# Nanobody recognition of Replication factor A protein 3

The target is Replication factor A protein 3 from the grass family, Poaceae, possibly a single domain of it.

Target sequence: MDTSAPSPFVNGETLKTFLGRRVRTVVQVQHNEGGVLLGLSTDGHQLTIRGASGAPEPPHYIEVIGIADSSLSIRAESCTDFGENFDQ

Starting nanobody, numbered sequentially along the chain: EVQLVESGGGLVQAGGSLRLFCAASGFTVDDHTMSWLRQAPGKRREWVALIVSEEFIRYADSVKDRFTISRDNAKNTVSLQMNSLKPEDTAIYFCARPGGGGIWPYYEDGFYWGQGTQVTVSS

This is the structural model for those sequences.
Amino acid sequence: MDTSAPSPFVNGETLKTFLGRRVRTVVQVQHNEGGVLLGLSTDGHQLTIRGASGAPEPPHYIEVIGIADSSLSIRAESCTDFGENFDQ
Amino acid sequence: EVQLVESGGGLVQAGGSLRLFCAASGFTVDDHTMSWLRQAPGKRREWVALIVSEEFIRYADSVKDRFTISRDNAKNTVSLQMNSLKPEDTAIYFCARPGGGGIWPYYEDGFYWGQGTQVTVSS
Repeated sequence: MDTSAPSPFVNGETLKTFLGRRVRTVVQVQHNEGGVLLGLSTDGHQLTIRGASGAPEPPHYIEVIGIADSSLSIRAESCTDFGENFDQ
Repeated sequence: EVQLVESGGGLVQAGGSLRLFCAASGFTVDDHTMSWLRQAPGKRREWVALIVSEEFIRYADSVKDRFTISRDNAKNTVSLQMNSLKPEDTAIYFCARPGGGGIWPYYEDGFYWGQGTQVTVSS
């Protein structure tokens, strides 16, 4: 997947306006299991990230590029782990 | 092609300030998460700061309130203002952008990196 092309940044509030489109977001991992990840968006909503097998453990921040498949979920196409040493 | 070039490093006394710059080409910095990392001799590269949007900027605990990341979309650059520098801030500083090689690429394979710029803080 070519992630150099622009993907609009979204947060929990705006995700629903991009249904079916490729989006970029950042979440703090709260829980991961079996390729499904729950993450806290930049504006405090819990998002479901599907297809993210191998995701890091909480409380890592990750960037997700993927398809918005519901108002609170994304099917991941690319994920990048930023680590856990950041202050909120 | 994606390129990142860091500059602005140098030797500075503890308590001093430096401003680092990262010139980007091949992409627009406003469209991507941009970050600064650093690597001290013999240590792993560590995250320093990241900017996702004007509303989401994060810093490592060790640099919070001393460092400020910003970007200039007209010049397509990312900057790191470093104040109140300490000897433990001595490192090579790298500008980075996620490369996105699929799901969970290796650390080095997952990012575009610059060559780095050396910051040395004397006590």

All structures and binding effects described here are computed predictions, not measurements.

## The binder's CDR loops

The first design makes the swaps F56Y in CDR2 and W104V in CDR3. The starting nanobody has no reliable placement on the target, so neither old residue has assignable contacts. Predicted affinity decreases. The variant is also unplaced, leaving no structural explanation, and the starting sequence remains the current lead, on which the next design is built.

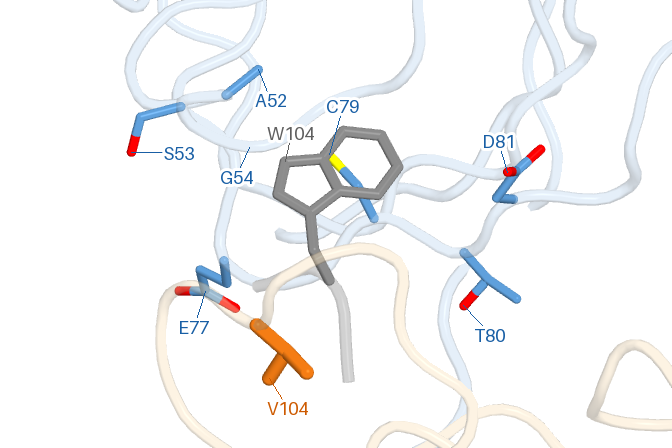
W104V near target Gly54, Cys79 and Asp81, with the old side chain gray, the new one orange and target residues blue. Throughout, dashed lines are the polar contacts of just the one model drawn; the text goes by what most predictions agree on, which may be fewer bonds.

F56P and G102L alter the same two loops. The pair is predicted to be deleterious, and again no dependable binding mode emerges to show why.

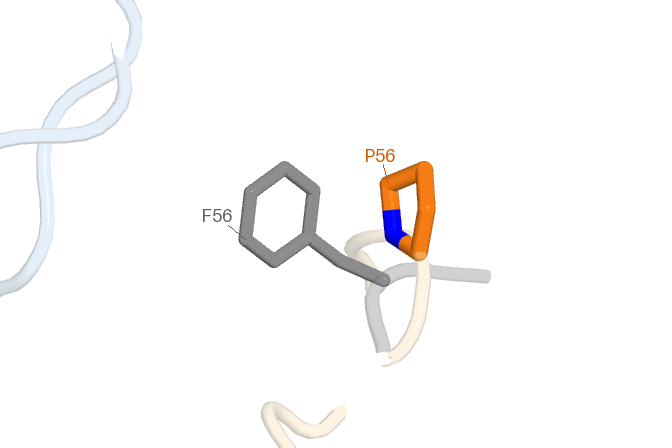
F56P, with the old binder laid onto the new pose and no target residue close enough to draw.

R97Y and W104I both fall in CDR3. Predicted affinity is essentially unchanged, the placement stays uncertain, and neither swap is kept.

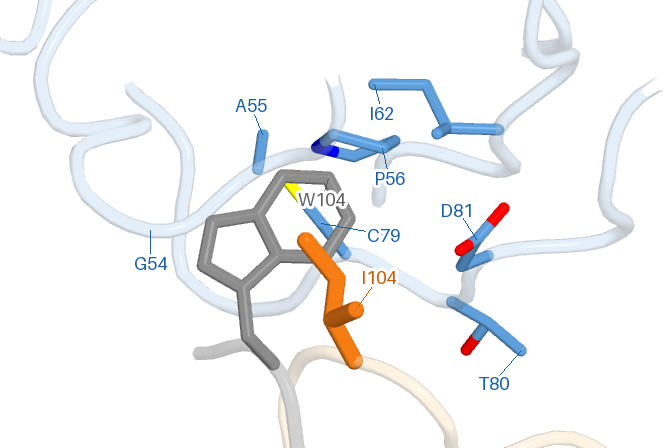
W104I beside target Pro56, Ile62 and Cys79.

The next design combines H32F in CDR1 with I103M and P105S in CDR3. Predicted affinity increases, and this becomes the current lead, now with a defined pose. Binder Phe32 rests on target Ser4. Binder Met103 lies along target Ala76, Glu77 and Ser78, its backbone hydrogen-bonded to that of Cys79, while binder Ser105 pairs with the backbones of target Cys79 and Asp81. Proline lacks an amide hydrogen, so removing it plausibly lets CDR3 pair with this target strand, although no swap is tested alone.

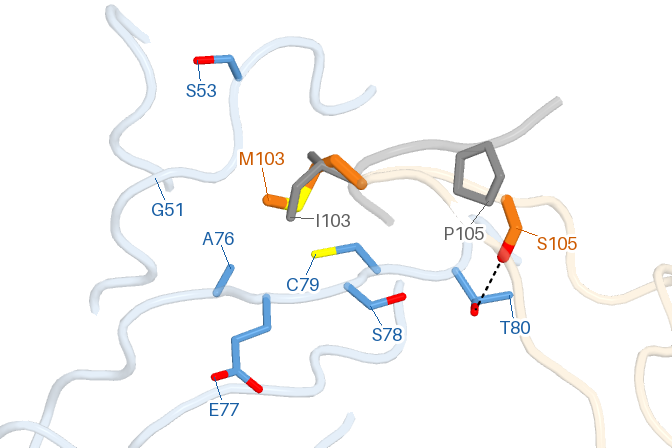
I103M and P105S along target Ala76 to Thr80.

## Around the target strand from Ala76 to Phe82

L50K, R97Y and Y112F come together. Binder Leu50 grazes target Phe82, binder Arg97 brushes target Thr3 and Ser4, and binder Tyr112 has no steady partner. Predicted affinity decreases sharply and the pose becomes unreliable. Placing a charged lysine beside a phenyl ring is one likely cost, but the other swaps may contribute.

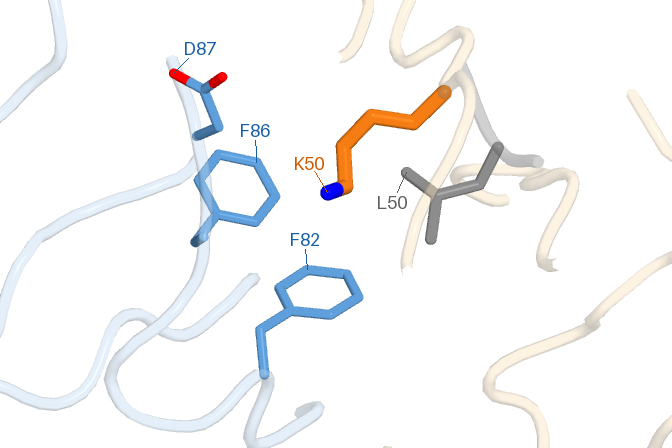
L50K near target Phe82, Phe86 and Asp87.

G102N and M103I replace a glycine that skims target Ser78 and the methionine lying along Ala76 to Ser78. The design is predicted to be strongly deleterious and cannot be placed with confidence. The loop may need glycine's flexibility, or unbranched methionine may fit the strand better than isoleucine.

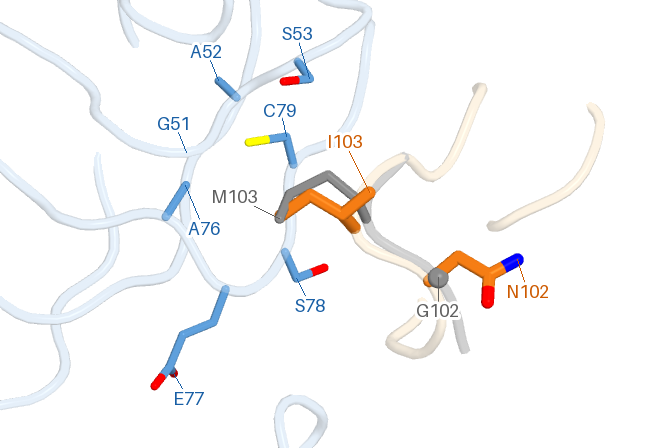
M103I and G102N beside target Ala76 to Cys79.

F32Y and Y106G change binder rings that rest on target Ser4 and Asp81, respectively. The predicted effect is neutral, and the current lead stands. Binder Tyr32 hydrogen-bonds to the Ser4 backbone, but Gly106 hardly reaches Asp81, and binder Val52 loses its backbone hydrogen bond to target Arg24. Gains and losses may cancel.

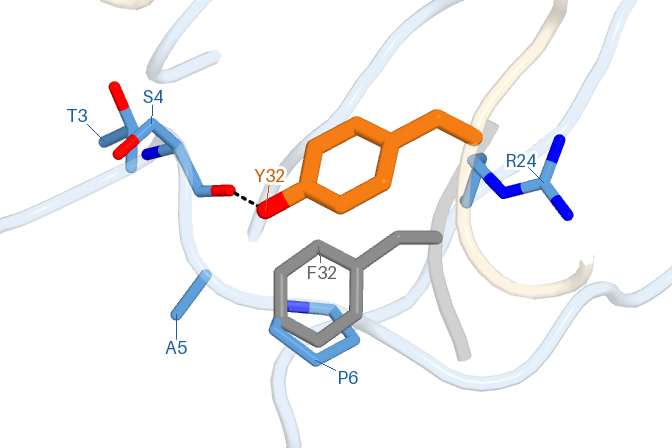
F32Y near target Ser4, Pro6 and Arg24.

T33Y removes a CDR1 threonine that hydrogen-bonds to target Arg24 and Glu63, and S105N replaces the serine paired with target Cys79 and Asp81. Together they are predicted to be beneficial, and both enter the current lead. Binder Tyr33 lies against target Thr80 and Phe82. Binder Asn105 keeps the backbone pairing, adds hydrogen bonds to target Ser78 and the Cys79 backbone, and touches Thr80. Elsewhere, binder Glu55 gains contact with target Phe9, Asn11 and Thr42, while binder Met103 loses Ala76 and Ser78. Aromatic packing may outweigh threonine's lost hydrogen bonds, though the credit cannot be divided.

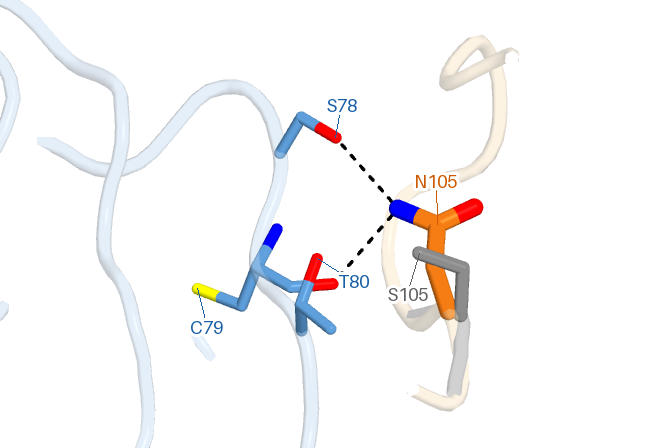
S105N beside target Ser78, Cys79 and Thr80.

## The target's phenylalanine patch and the surface around Pro56

E55Y, M103K and W104F alter both CDR2 and CDR3. Binder Glu55 touches target Phe9 and hydrogen-bonds to Asn11 and Thr42, and binder Met103 meets Glu77 and Cys79. Binder Trp104 covers target Ala52, Gly54 to Pro56, Ile62, Cys79 and Asp81, and hydrogen-bonds to the target's Ser53 backbone. A large decrease in predicted affinity follows, with no trustworthy pose. Phenylalanine has neither the breadth nor the NH donor of tryptophan, which may compound the loss of glutamate's hydrogen bonds.

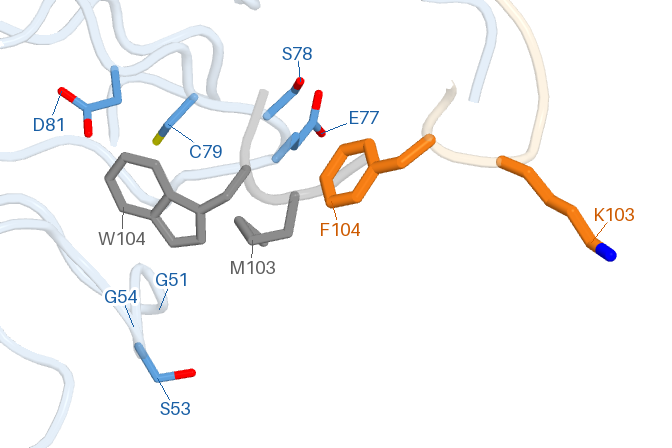
W104F and M103K laid onto the earlier pose, near target Ser53, Glu77 and Cys79.

L50F and R58F put rings into CDR2, where Leu50 touches target Phe82 and Phe86, and Arg58 lies on Phe86 and hydrogen-bonds to its backbone. The pair is predicted to be highly deleterious, and the binding mode becomes uncertain. An aromatic patch need not welcome more rings: binder Phe50 may crowd it, and the Phe58 side chain cannot donate a hydrogen bond.

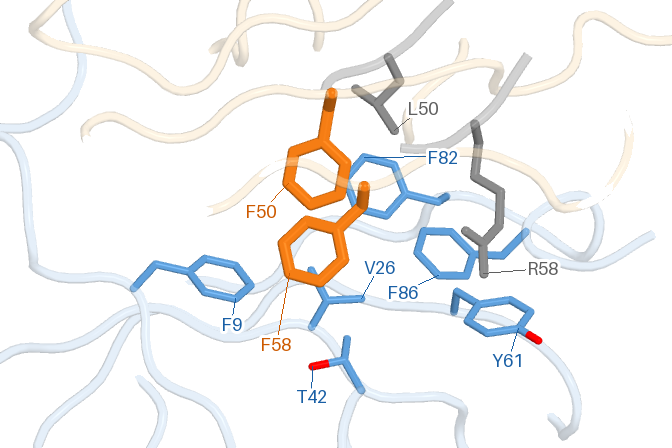
L50F and R58F near target Tyr61, Phe82 and Phe86.

W104T and Y106N exchange the broadly packed tryptophan, and the tyrosine on target Asp81, for small polar residues. Predicted affinity decreases steeply. No clear pose survives, plausibly because CDR3 loses so much packing surface.

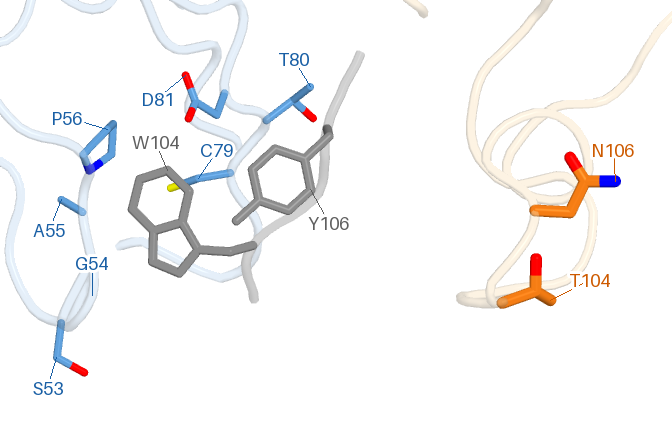
W104T and Y106N laid onto the earlier pose, near target Pro56, Cys79 and Asp81.

N105S takes away the asparagine side chain that engages target Ser78 to Thr80, while F111Q changes a CDR3 residue with no lasting target contact. Predicted affinity increases, making this the current lead. Binder Ser105 retains the backbone pairing, and Gln111 stays off the target. Binder Met103 regains target Ala76, binder Trp104 trades Ala52 for Thr80, and binder Gly102 loses a backbone hydrogen bond to Ser78. These shifts do not clearly explain the gain, but asparagine's extra bonds appear dispensable.

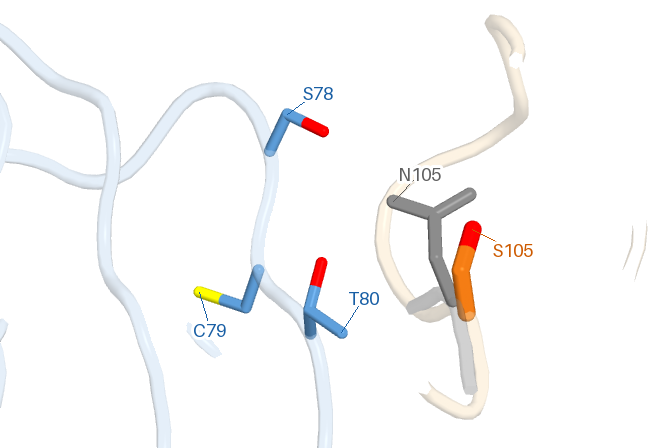
N105S beside target Ser78, Cys79 and Thr80.

S53Y, R58V and W104Y replace the binder's serine on target Phe9, its arginine on Phe86 and Gln88, and its tryptophan against Pro56 and Ile62. The combination is predicted to be severely deleterious and has no secure placement. Losing the reach and hydrogen bonds of arginine and tryptophan is a plausible cause, as is added bulk at binder position 53.

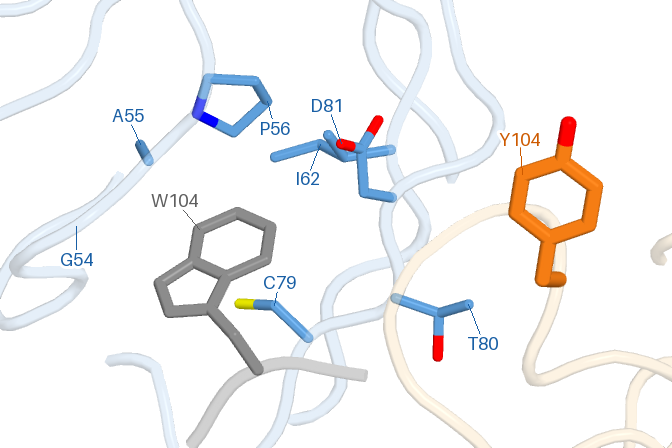
W104Y laid onto the earlier pose, near target Pro56, Ile62 and Cys79.

## Polar contacts of CDR2

E55D and R58K preserve charge at the glutamate bonded to target Asn11 and Thr42 and the arginine bonded to target Phe86. Predicted affinity decreases. Binder Asp55 only grazes Thr42, binder Lys58 merely brushes target Phe82, Asn85 and Asp87, and binder Trp47 and Tyr107 both lose Phe86. Charge alone seems insufficient: aspartate is shorter than glutamate, and lysine lacks arginine's flat guanidinium group.

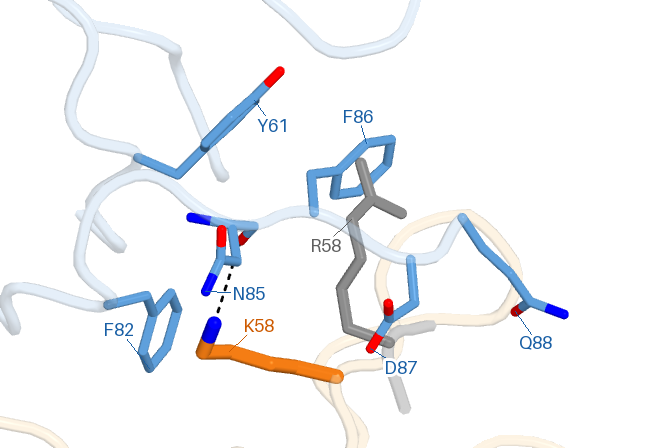
R58K near target Phe82 and Asn85 to Gln88.

S53I, E55G and M103R change the serine on target Phe9, the glutamate on Phe9, Asn11 and Thr42, and the methionine on Ala76 and Glu77. The result is a large decrease in predicted affinity. Binder Ile53 still meets Phe9, and Arg103 adds hydrogen bonds to the backbones of target Gly51 and Ala76. However, Gly55 gives up glutamate's contacts, and binder Trp47, Phe56 and Arg58 lose interactions with target Phe82 or Phe86. The loosening around CDR2 probably outweighs the new bonds.

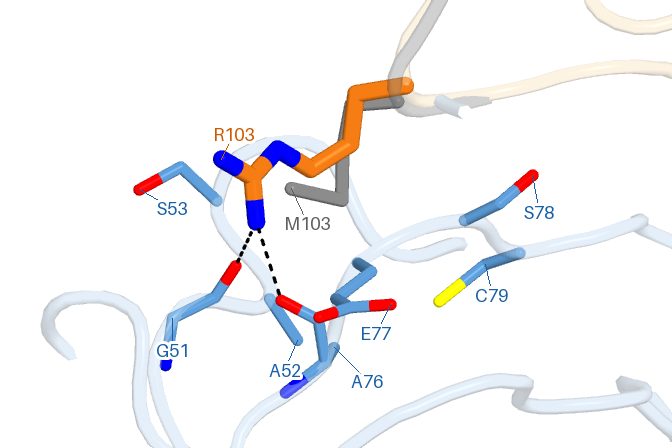
M103R near target Gly51, Ala76 and Glu77.

## Backbone pairing and neighboring side chains

Y59L and S105R affect binder residues that hydrogen-bond through their backbones, Tyr59 to target Gln88 and Ser105 to target Cys79 and Asp81. The design is predicted to be neutral and is not adopted. Leu59 scarcely meets Gln88, whereas Arg105 keeps the pairing and adds hydrogen bonds along target Ser78 to Thr80. These either add little or offset a loss at binder position 59.

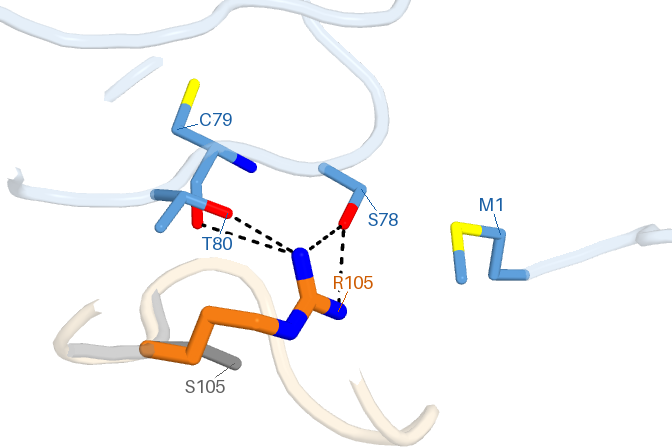
S105R near target Met1 and Ser78 to Thr80.

Y33Q, R58Q and S105N place amides where tyrosine covers target Thr80 and Phe82, arginine holds Phe86 and Gln88, and serine pairs with the strand. Predicted affinity decreases greatly, and the pose is no longer dependable. Because an earlier lead accommodates Asn105, suspicion falls mainly on the loss of binder Tyr33 or Arg58.

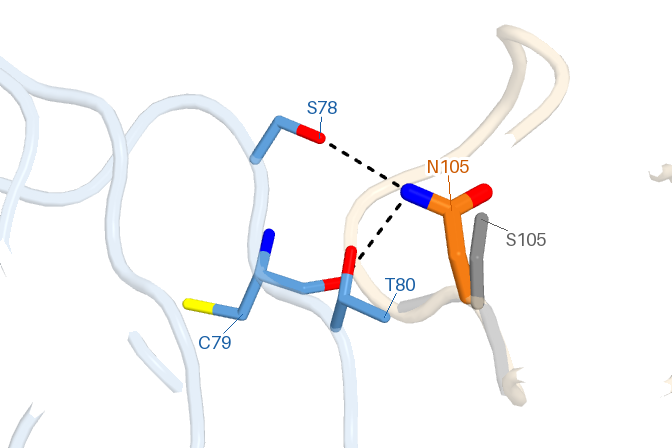
S105N next to target Ser78, Cys79 and Thr80.

R58H, M103I and Y106R replace that same arginine, the methionine on target Ala76 and Glu77, and the tyrosine on target Asp81. The swaps are predicted to be strongly deleterious. Binder His58 touches target Phe86 without the hydrogen bond, and Arg106 only skims Thr80 and Asp81. Binder Trp47 also loses Phe86, and binder Glu55 loses its packing on Phe9 and Asn11. Ile103 keeps methionine's contacts, so the visible damage points toward the other two swaps.

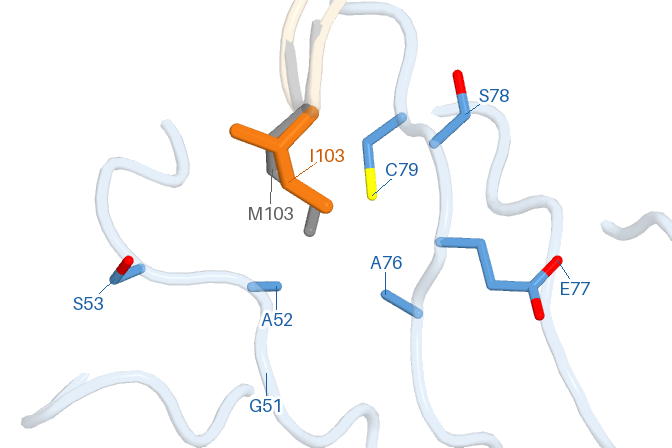
M103I beside target Ala76, Glu77 and Cys79.

V52I enlarges a valine that sits on target Phe9, Val26 and Phe82 and bonds through its backbone to Arg24, while S105D puts a charge on the strand-pairing position. Predicted affinity decreases markedly, so the current lead stays. Both new residues keep the old contacts, and Ile52 also reaches target Phe86, but binder Glu55 loses Phe9 and binder Phe56 loses Phe82. The contacts do not fully explain so large a drop. Isoleucine may displace its neighbors, or aspartate may be repelled by target Glu77 and Asp81.

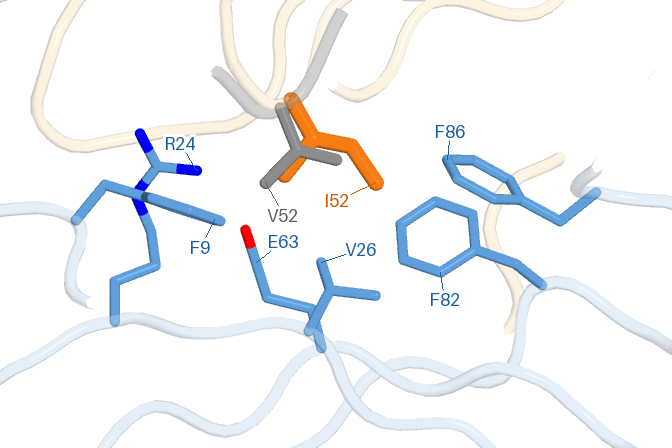
V52I among target Phe9, Val26, Phe82 and Phe86.

## The whole interface

The best design carries H32F, T33Y, I103M, P105S and F111Q. Its predicted affinity is far higher than that of the starting nanobody, and its interface is modelled with confidence.

Final sequence: EVQLVESGGGLVQAGGSLRLFCAASGFTVDDFYMSWLRQAPGKRREWVALIVSEEFIRYADSVKDRFTISRDNAKNTVSLQMNSLKPEDTAIYFCARPGGGGMWSYYEDGQYWGQGTQVTVSS

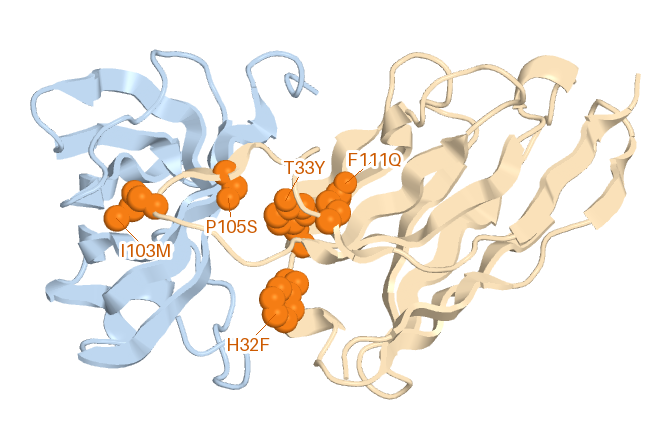
The final complex, with the target pale blue, the binder pale orange and side chains that differ from the start as orange spheres.

The predictions favor a CDR3 whose backbone pairs with target Cys79 and Asp81 through binder positions 103, 105 and 107. Methionine suits 103, and tryptophan at 104 supplies a broad ring and a hydrogen bond donor. Serine suffices at 105, where asparagine and arginine also appear tolerated.

On the target patch formed by Phe9, Val26, Phe82 and Phe86, the models favor closely fitted aromatic and aliphatic side chains: binder Tyr33, Trp47, Leu50, Val52, Phe56 and Tyr107. Beside it they favor long polar ones, with binder Glu55 reaching target Asn11 and Thr42, and binder Arg58 reaching the Phe86 backbone.

Because the swaps come in groups, individual preferences remain inferences. The predictions argue against proline or aspartate at binder position 105, a smaller residue at 104, extra bulk at 50 or 52, a charge at 50, and shorter substitutes for Glu55 or Arg58, even those of the same charge.